User: The target is GYD domain-containing protein.

Target sequence: MPVFVMLTTLTDEGAKTLKNKPARIKEVDREVMDKFGVKIIAQYAVMGPYDFVNILEALDNDTIVKMAIELNSRGTIRTLTMPAIEIDRLIKDLEELSK

Starting binder: GEVVAAVENLEIDVNFFEDEGEQVLVVIAEAKDDDGDIKVVFVLVLIFDDDTDEIKPWVVLSPDMSDDDKKKIIELIKELIELAKKLRS

The two are predicted to dock like this:
């Protein structure tokens, strides 16, 4: 099943929500699984320009688009979701292009 | 090597931490485009399982990157992986 990386930034509203309801993070994780079939494989709070890094498993790009529209429409987070590849496969593909 | 110098003006953020029996390295590299917007160039997520010593290396590369620049970033990522292995030993 394809893997994606989702970078998340809290909006002002999202930060207020998490301050008042820290458990909301896990509620959203459950909602994306239940509604879209998107599995959160890993989720990390990070420092820098983003607040969270999520590793996702999902059926296809269309599923990710639907999830992203839903999440961003809530006004609590902004997301940037990108297809991920295992590094060994990427190296192999680039070597084939050089032939 | 030369790969580290290949992509100019990268802003690199590194997070290294332990989570539930796994050591995790997250590297996010960004650059500004011509409009002043910040674009992700690559993301590296390495998950080291303490029990199996396996590495789960996930990478995202910008689709706008040339094949030559992709090769340079891959060499940088290989160096980061080797560094991460040293840090966990």
């Amino acid at each position: 099943m394809p893997v994606f990386v989702m970078l998340t930034t809290l909006t002002d509203e999202g930060a207020k929500t998490l301050k008042n309801k820290p458990a909301r993070i896990k509620e959203v994780d459950r909602e994306v699984m239940d509604k879209f079939g998107v599995k959160i494989i890993a989720q990390y709070a990070v420092m820098g320009p983003y607040d969270f890094v999520n590793i996702l498993e999902a059926l296809d790009n269309d599923t990710i688009v639907k999830m992203a529209i839903e999440l961003n429409s809530r006004g609590t987070i902004r997301t940037l979701t990108m297809p991920a590849i295992e590094i060994d496969r990427l190296i192999k593909d680039l070597e084939e292009l050089s032939k | 090597g030369e790969v580290v110098a290949a992509v100019e003006n990268l802003e690199i953020d590194v997070n290294f931490f332990e989570d539930e029996g796994e050591q995790v390295l997250v590297v996010i590299a960004e650059a500004k485009d011509d409009d002043g917007d910040i674009k992700v160039v690559f993301v590296l997520v390495l998950i080291f399982d303490d029990d199996t010593d396996e590495i789960k290396p996930w990478v995202v590369l910008s689709p706008d990157m040339s094949d030559d620049d992709k090769k340079k970033i891959i060499e940088l990522i290989k160096e980061l992986i080797e560094l991460a292995k040293k840090l966990r030993s």

Every structure and every effect on binding discussed here is a computed prediction, not a measurement.

What do the binder mutations D13V, D19K and E30V do together?

Model: They are predicted to weaken binding. The binder's E30 hydrogen-bonds to the target's Y50, which valine cannot do, and V30 lies against target P49 instead. V13 shifts from P49 to target M47 and G48, while K19 loses the contact D19 has with target Y44. Either loss could contribute, and the starting design stays.

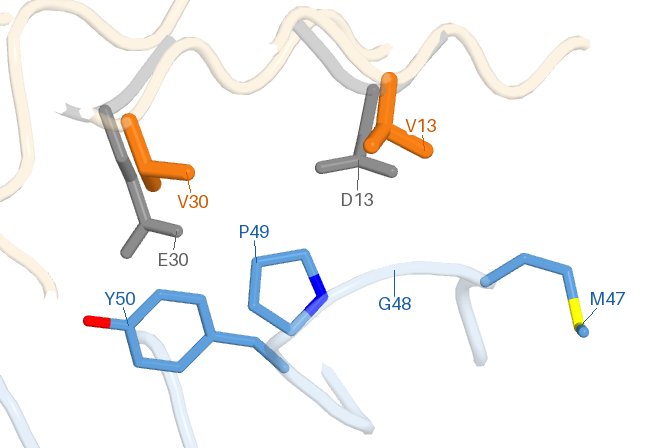
D13V and E30V beside target M47, G48, P49 and Y50, with old side chains gray, new ones orange and target residues blue. Only one of the repeated predictions is pictured each time, with dashes for its possible hydrogen bonds; the text goes by what most predictions agree on, which may be fewer bonds.

User: What about I47V?

Model: Predicted binding is about the same, so it is not kept. The binder's I47 only grazes target A42 and Y44, and valine still brushes Y44, so the missing carbon probably has little to do.

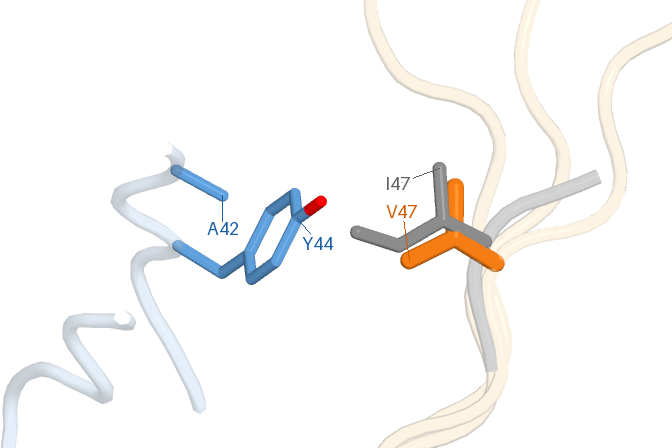
I47V with target A42 and Y44.

User: And F17H, V60Q and I74T?

Model: These are predicted to weaken binding sharply, leaving no reliable bound structure. Beforehand, binder F17 rests on target Y44, V60 on target V5, M82 and A84, and I74 on target L90, I91 and L94. Making all three more polar plausibly spoils hydrophobic packing, though no single mutation can be blamed.

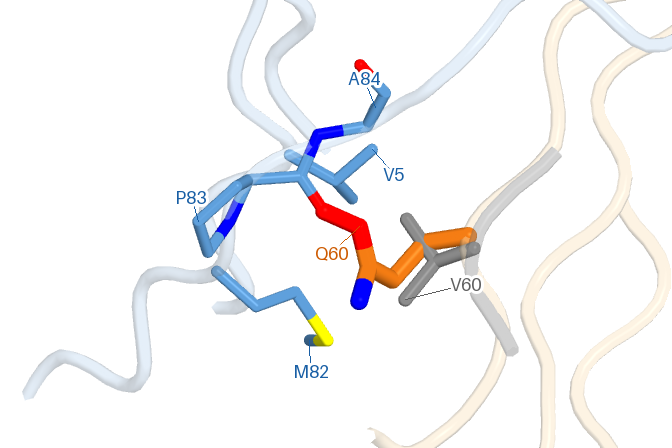
V60Q with target V5, M82, P83 and A84.

User: How do V60E and L61Y fare?

Model: Binding is predicted to weaken. Binder Y61 keeps the leucine's contact with target L90, but E60 leaves target V5 and A84 and only skims M82 and P83. The backbone hydrogen bond from binder P57 to target I87 also goes. A charge probably suits this nonpolar patch poorly.

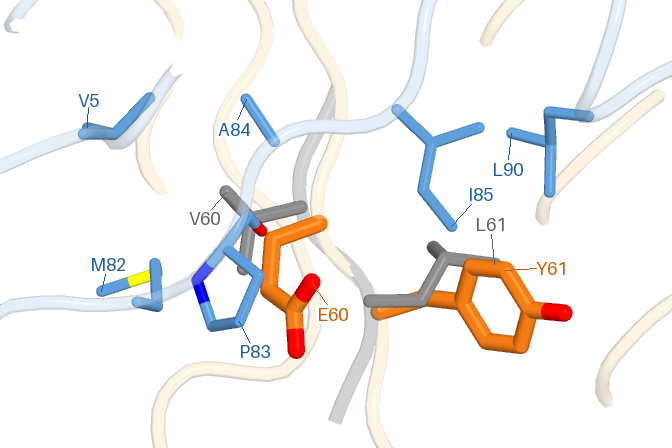
V60E and L61Y with target V5, M82, P83, A84, I85 and L90.

User: What happens with F17Y and V26A?

Model: The pair is predicted to weaken binding greatly, and the binder can no longer be placed with confidence. One mutation adds a hydroxyl to the ring that meets target Y44; the other trims a strand residue lightly touching target V53. Those contacts do not explain so large a drop.

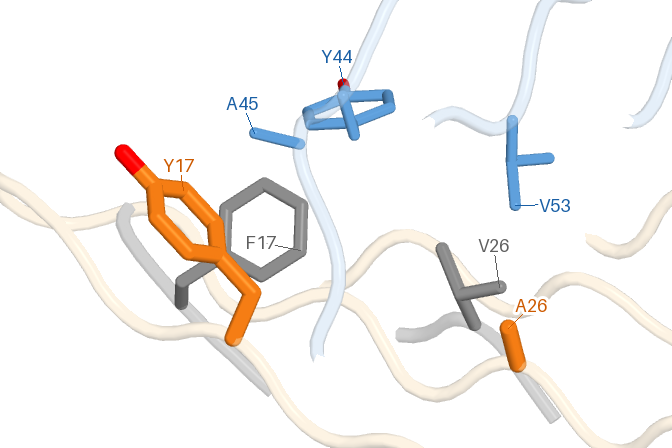
F17Y and V26A with target Y44, A45 and V53.

User: What about V40Q, K70L and K78P?

Model: The prediction is weaker binding. All three positions lose their target partners: L80 and M82 for V40, L94 for K70, and I91 for K78. Glutamine is a polar substitute at a greasy site, and proline may disturb the binder's helix.

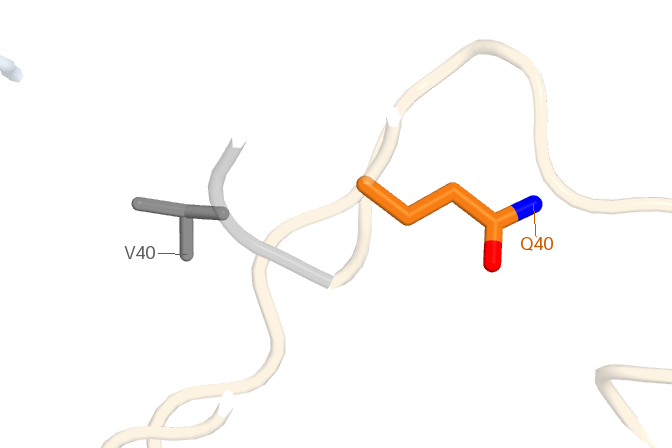
V40Q, with the old binder laid onto the new pose.

User: And W58Y alone?

Model: It is predicted to strengthen binding, and becomes the best design so far. On the binder's fifth strand, tryptophan contacts target V3, I85 and E86, whereas tyrosine keeps V3 and reaches I55. The smaller ring may fit better between those hydrophobic residues. The gain comes despite some losses, including the backbone bond from binder P57 to target I87.

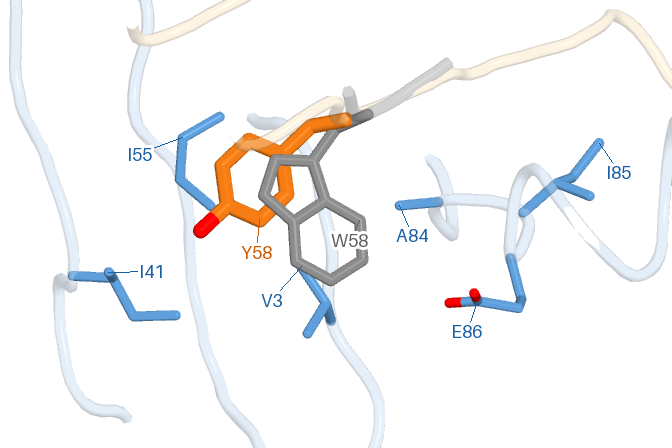
W58Y with target V3, I41, I55, A84, I85 and E86.

User: On that design, what do I47F and V60F do?

Model: They are predicted to weaken binding severely, with no dependable complex, and are dropped. In the best design so far, binder I47 lies against target Y44, and V60 against target V5 and M82. Phenylalanine is still hydrophobic, so excess bulk at one or both sites is the likelier cause.

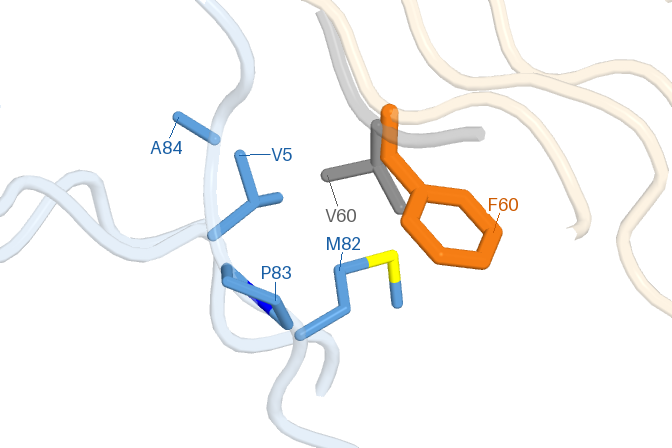
V60F with target V5, M82, P83 and A84.

User: What about E2Y, P57G and V60A?

Model: This combination is predicted to strengthen binding, and all three carry forward. Binder A60 keeps the valine's contacts with target V5 and M82 and adds A84. G57 restores the backbone hydrogen bond to target I87, while position 2 has no stable contact before or after. Binder V40 and V43 now reach target L7, and V43 also meets V5. Smaller residues may let the strand settle closer, though no mutation is isolated.

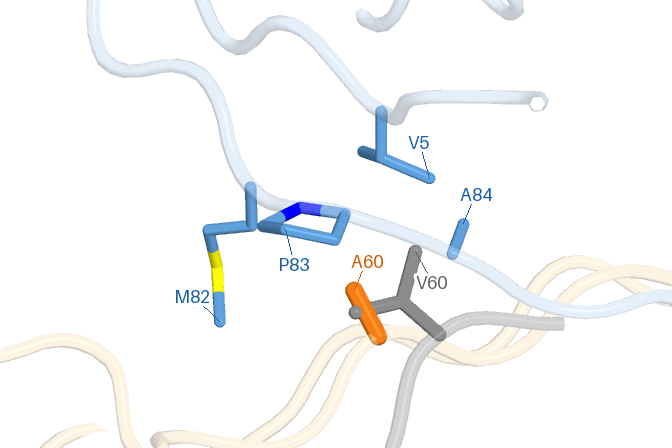
V60A with target V5, M82, P83 and A84.

User: How about adding I12L and D13H?

Model: Binding is predicted to strengthen, making this the best design so far. Binder position 12 stays off the target, and H13 meets target P49 as aspartate does, perhaps with its ring offering a better surface. Binder Y2 now lies on target M47 and G48, and E30 gains P49 while losing its hydrogen bond to Y50. That bond therefore seems dispensable.

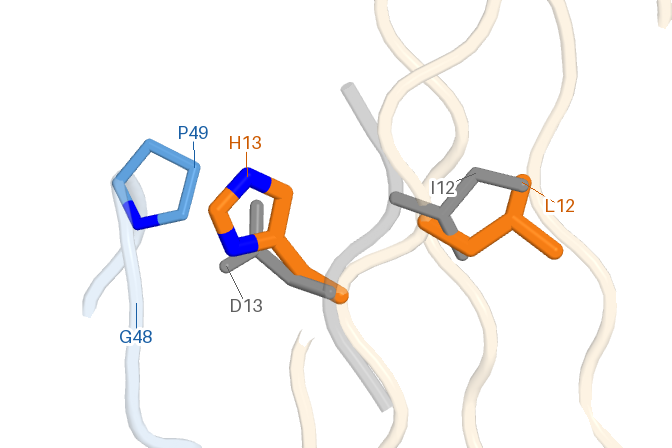
D13H and I12L with target G48 and P49.

User: What do D19V, Y58F and K78N do?

Model: They leave predicted binding essentially unchanged and are not adopted. Each keeps its target partners: Y44 for position 19, V3, I55 and E86 for 58, and L94 for 78. This suggests the ring at 58 matters more than its hydroxyl.

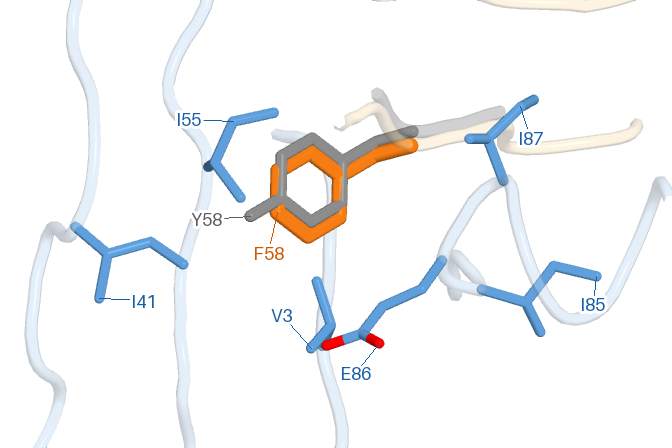
Y58F with target V3, I41, I55, I85, E86 and I87.

User: And D19H?

Model: No real change in binding is predicted, so D19 stays. Histidine rests against target Y44, as aspartate and valine do, so this contact apparently needs no negative charge.

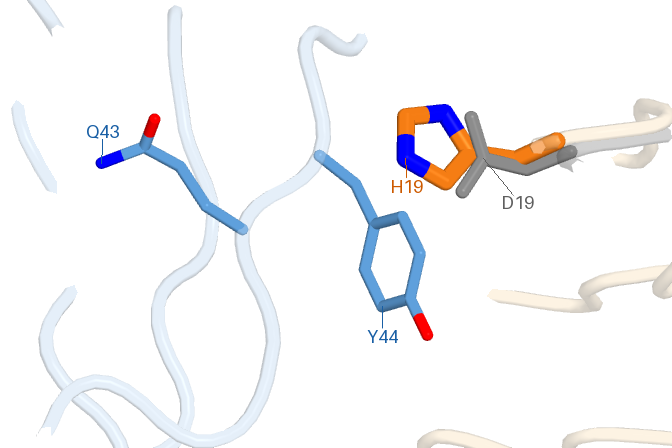
D19H with target Q43 and Y44.

User: What about V43Y?

Model: It is predicted to weaken binding and is set aside. Tyrosine keeps the valine's contacts with target V5 and L7 and adds L80 and M82, but binder I28 and V40 both lose L7. Despite new hydrogen bonds from binder E22 and E30 to target Y44 and Y50, the large ring probably crowds its neighbours out of place.

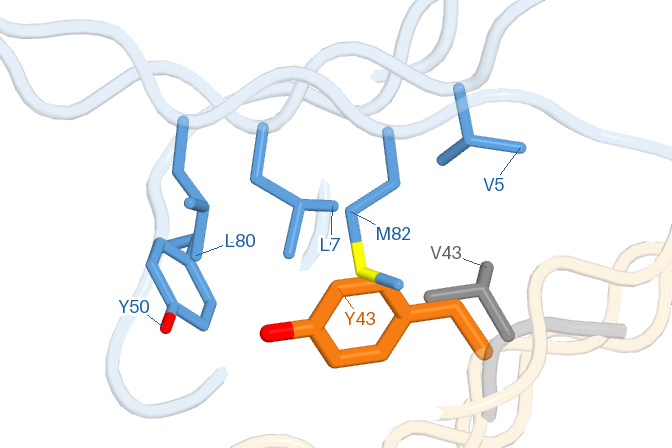
V43Y with target V5, L7, Y50, L80 and M82.

User: How does the binder's V3Q fare?

Model: Predicted binding holds level, and the mutation is not kept. Neither valine nor glutamine at this first-strand position makes lasting contact with the target.

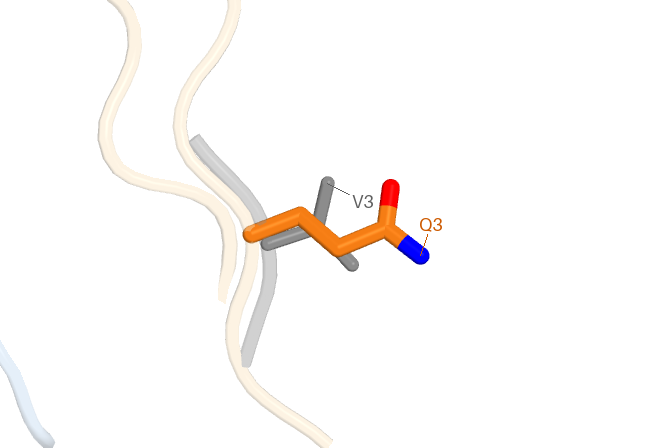
V3Q in the binder.

User: And A6N?

Model: It makes little difference to predicted binding, so alanine remains. This binder position is also off the interface with either side chain.

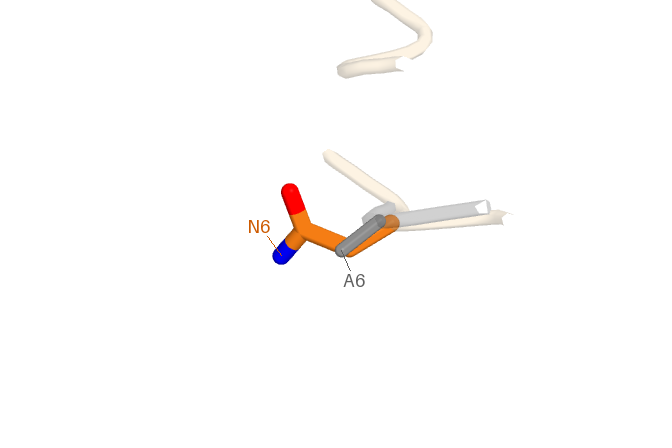
A6N in the binder.

User: What happens with Y2L, F17I and Y58S?

Model: Together they are predicted to weaken binding, and are discarded. Binder I17 still meets target Y44, but L2 loses target M47 and only brushes G48. S58 merely skims target V3, I55 and E86, where tyrosine sits firmly. Lost aromatic surface is a plausible cause, though the three effects cannot be separated.

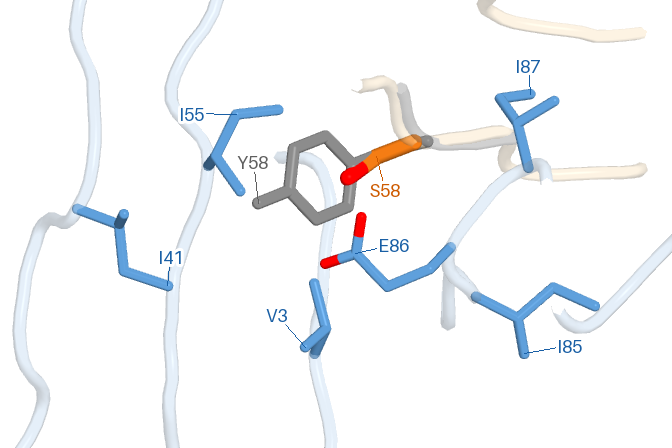
Y58S with target V3, I41, I55, I85, E86 and I87.

User: What about E11T and S89N?

Model: Binding is predicted to stay much the same, and neither is retained. One lies on the binder's second strand and the other at its C-terminus, with no persistent target contact before or after.

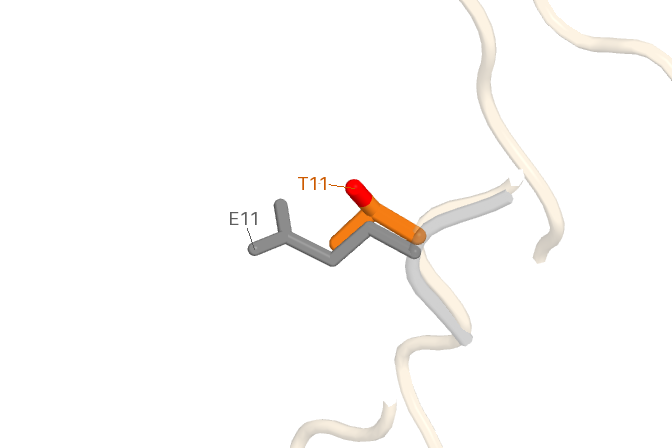
E11T in the binder.

User: And K70R?

Model: Its predicted effect on binding is negligible, so lysine stays. The swap preserves a positive charge on the binder's helix, and neither residue holds a contact with the target in this design.

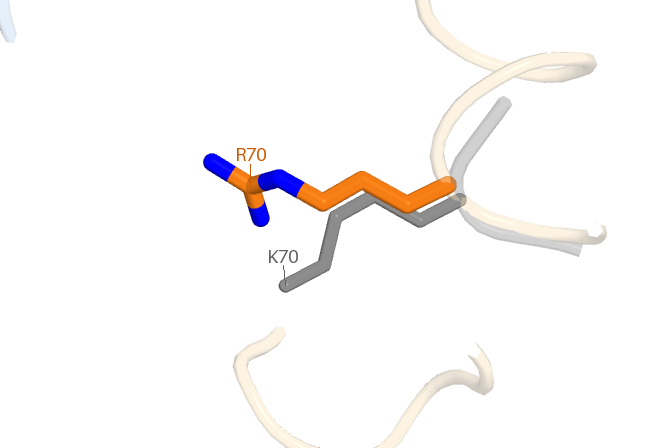
K70R in the binder.

User: Which design is best overall, and what does this target want?

Model: The best carries E2Y, I12L, D13H, P57G, W58Y and V60A. It is predicted to bind far more strongly than the start, with a confidently modelled interface.

Final binder: GYVVAAVENLELHVNFFEDEGEQVLVVIAEAKDDDGDIKVVFVLVLIFDDDTDEIKGYVALSPDMSDDDKKKIIELIKELIELAKKLRS

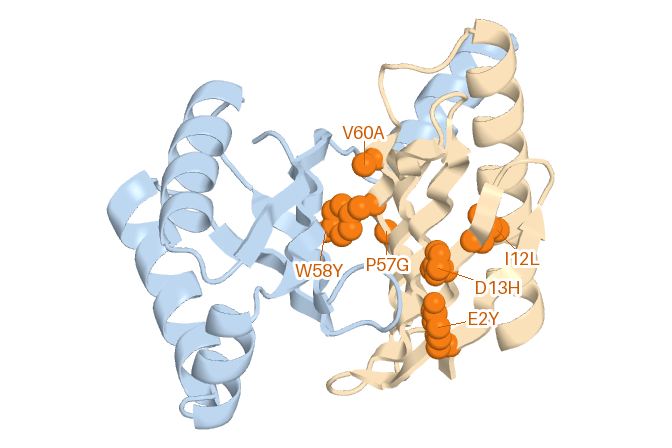
The whole final complex, with the target pale blue, the binder pale orange and side chains that differ from the start as orange spheres.

The predictions favor a binder strand that pairs with the target's backbone, through G57 to target I87 and V59 to target I85. Along it, they favor a single aromatic ring at 58 against target V3 and I55, and a small nonpolar residue at 60 against target V5, M82 and A84. Compact hydrophobics at binder 40 and 43 cover the patch around target L7, while binder I74 and K78 meet target L94.

On the other side, binder F17 rests on target Y44, N15 hydrogen-bonds to the backbone of target M47, and rings at 2 and 13 cover the target's loop from M47 to P49. Binder position 19 tolerates several side chains, and the mutations tried at 3, 6, 11 and 89 offer no predicted gain.

The clearest thing to avoid is tyrosine at binder 43, even though it touches more of the target. The predictions also disfavor polar or bulky residues at 60, glutamine at 40, serine at 58 and replacing F17, although that evidence comes only from combined mutations.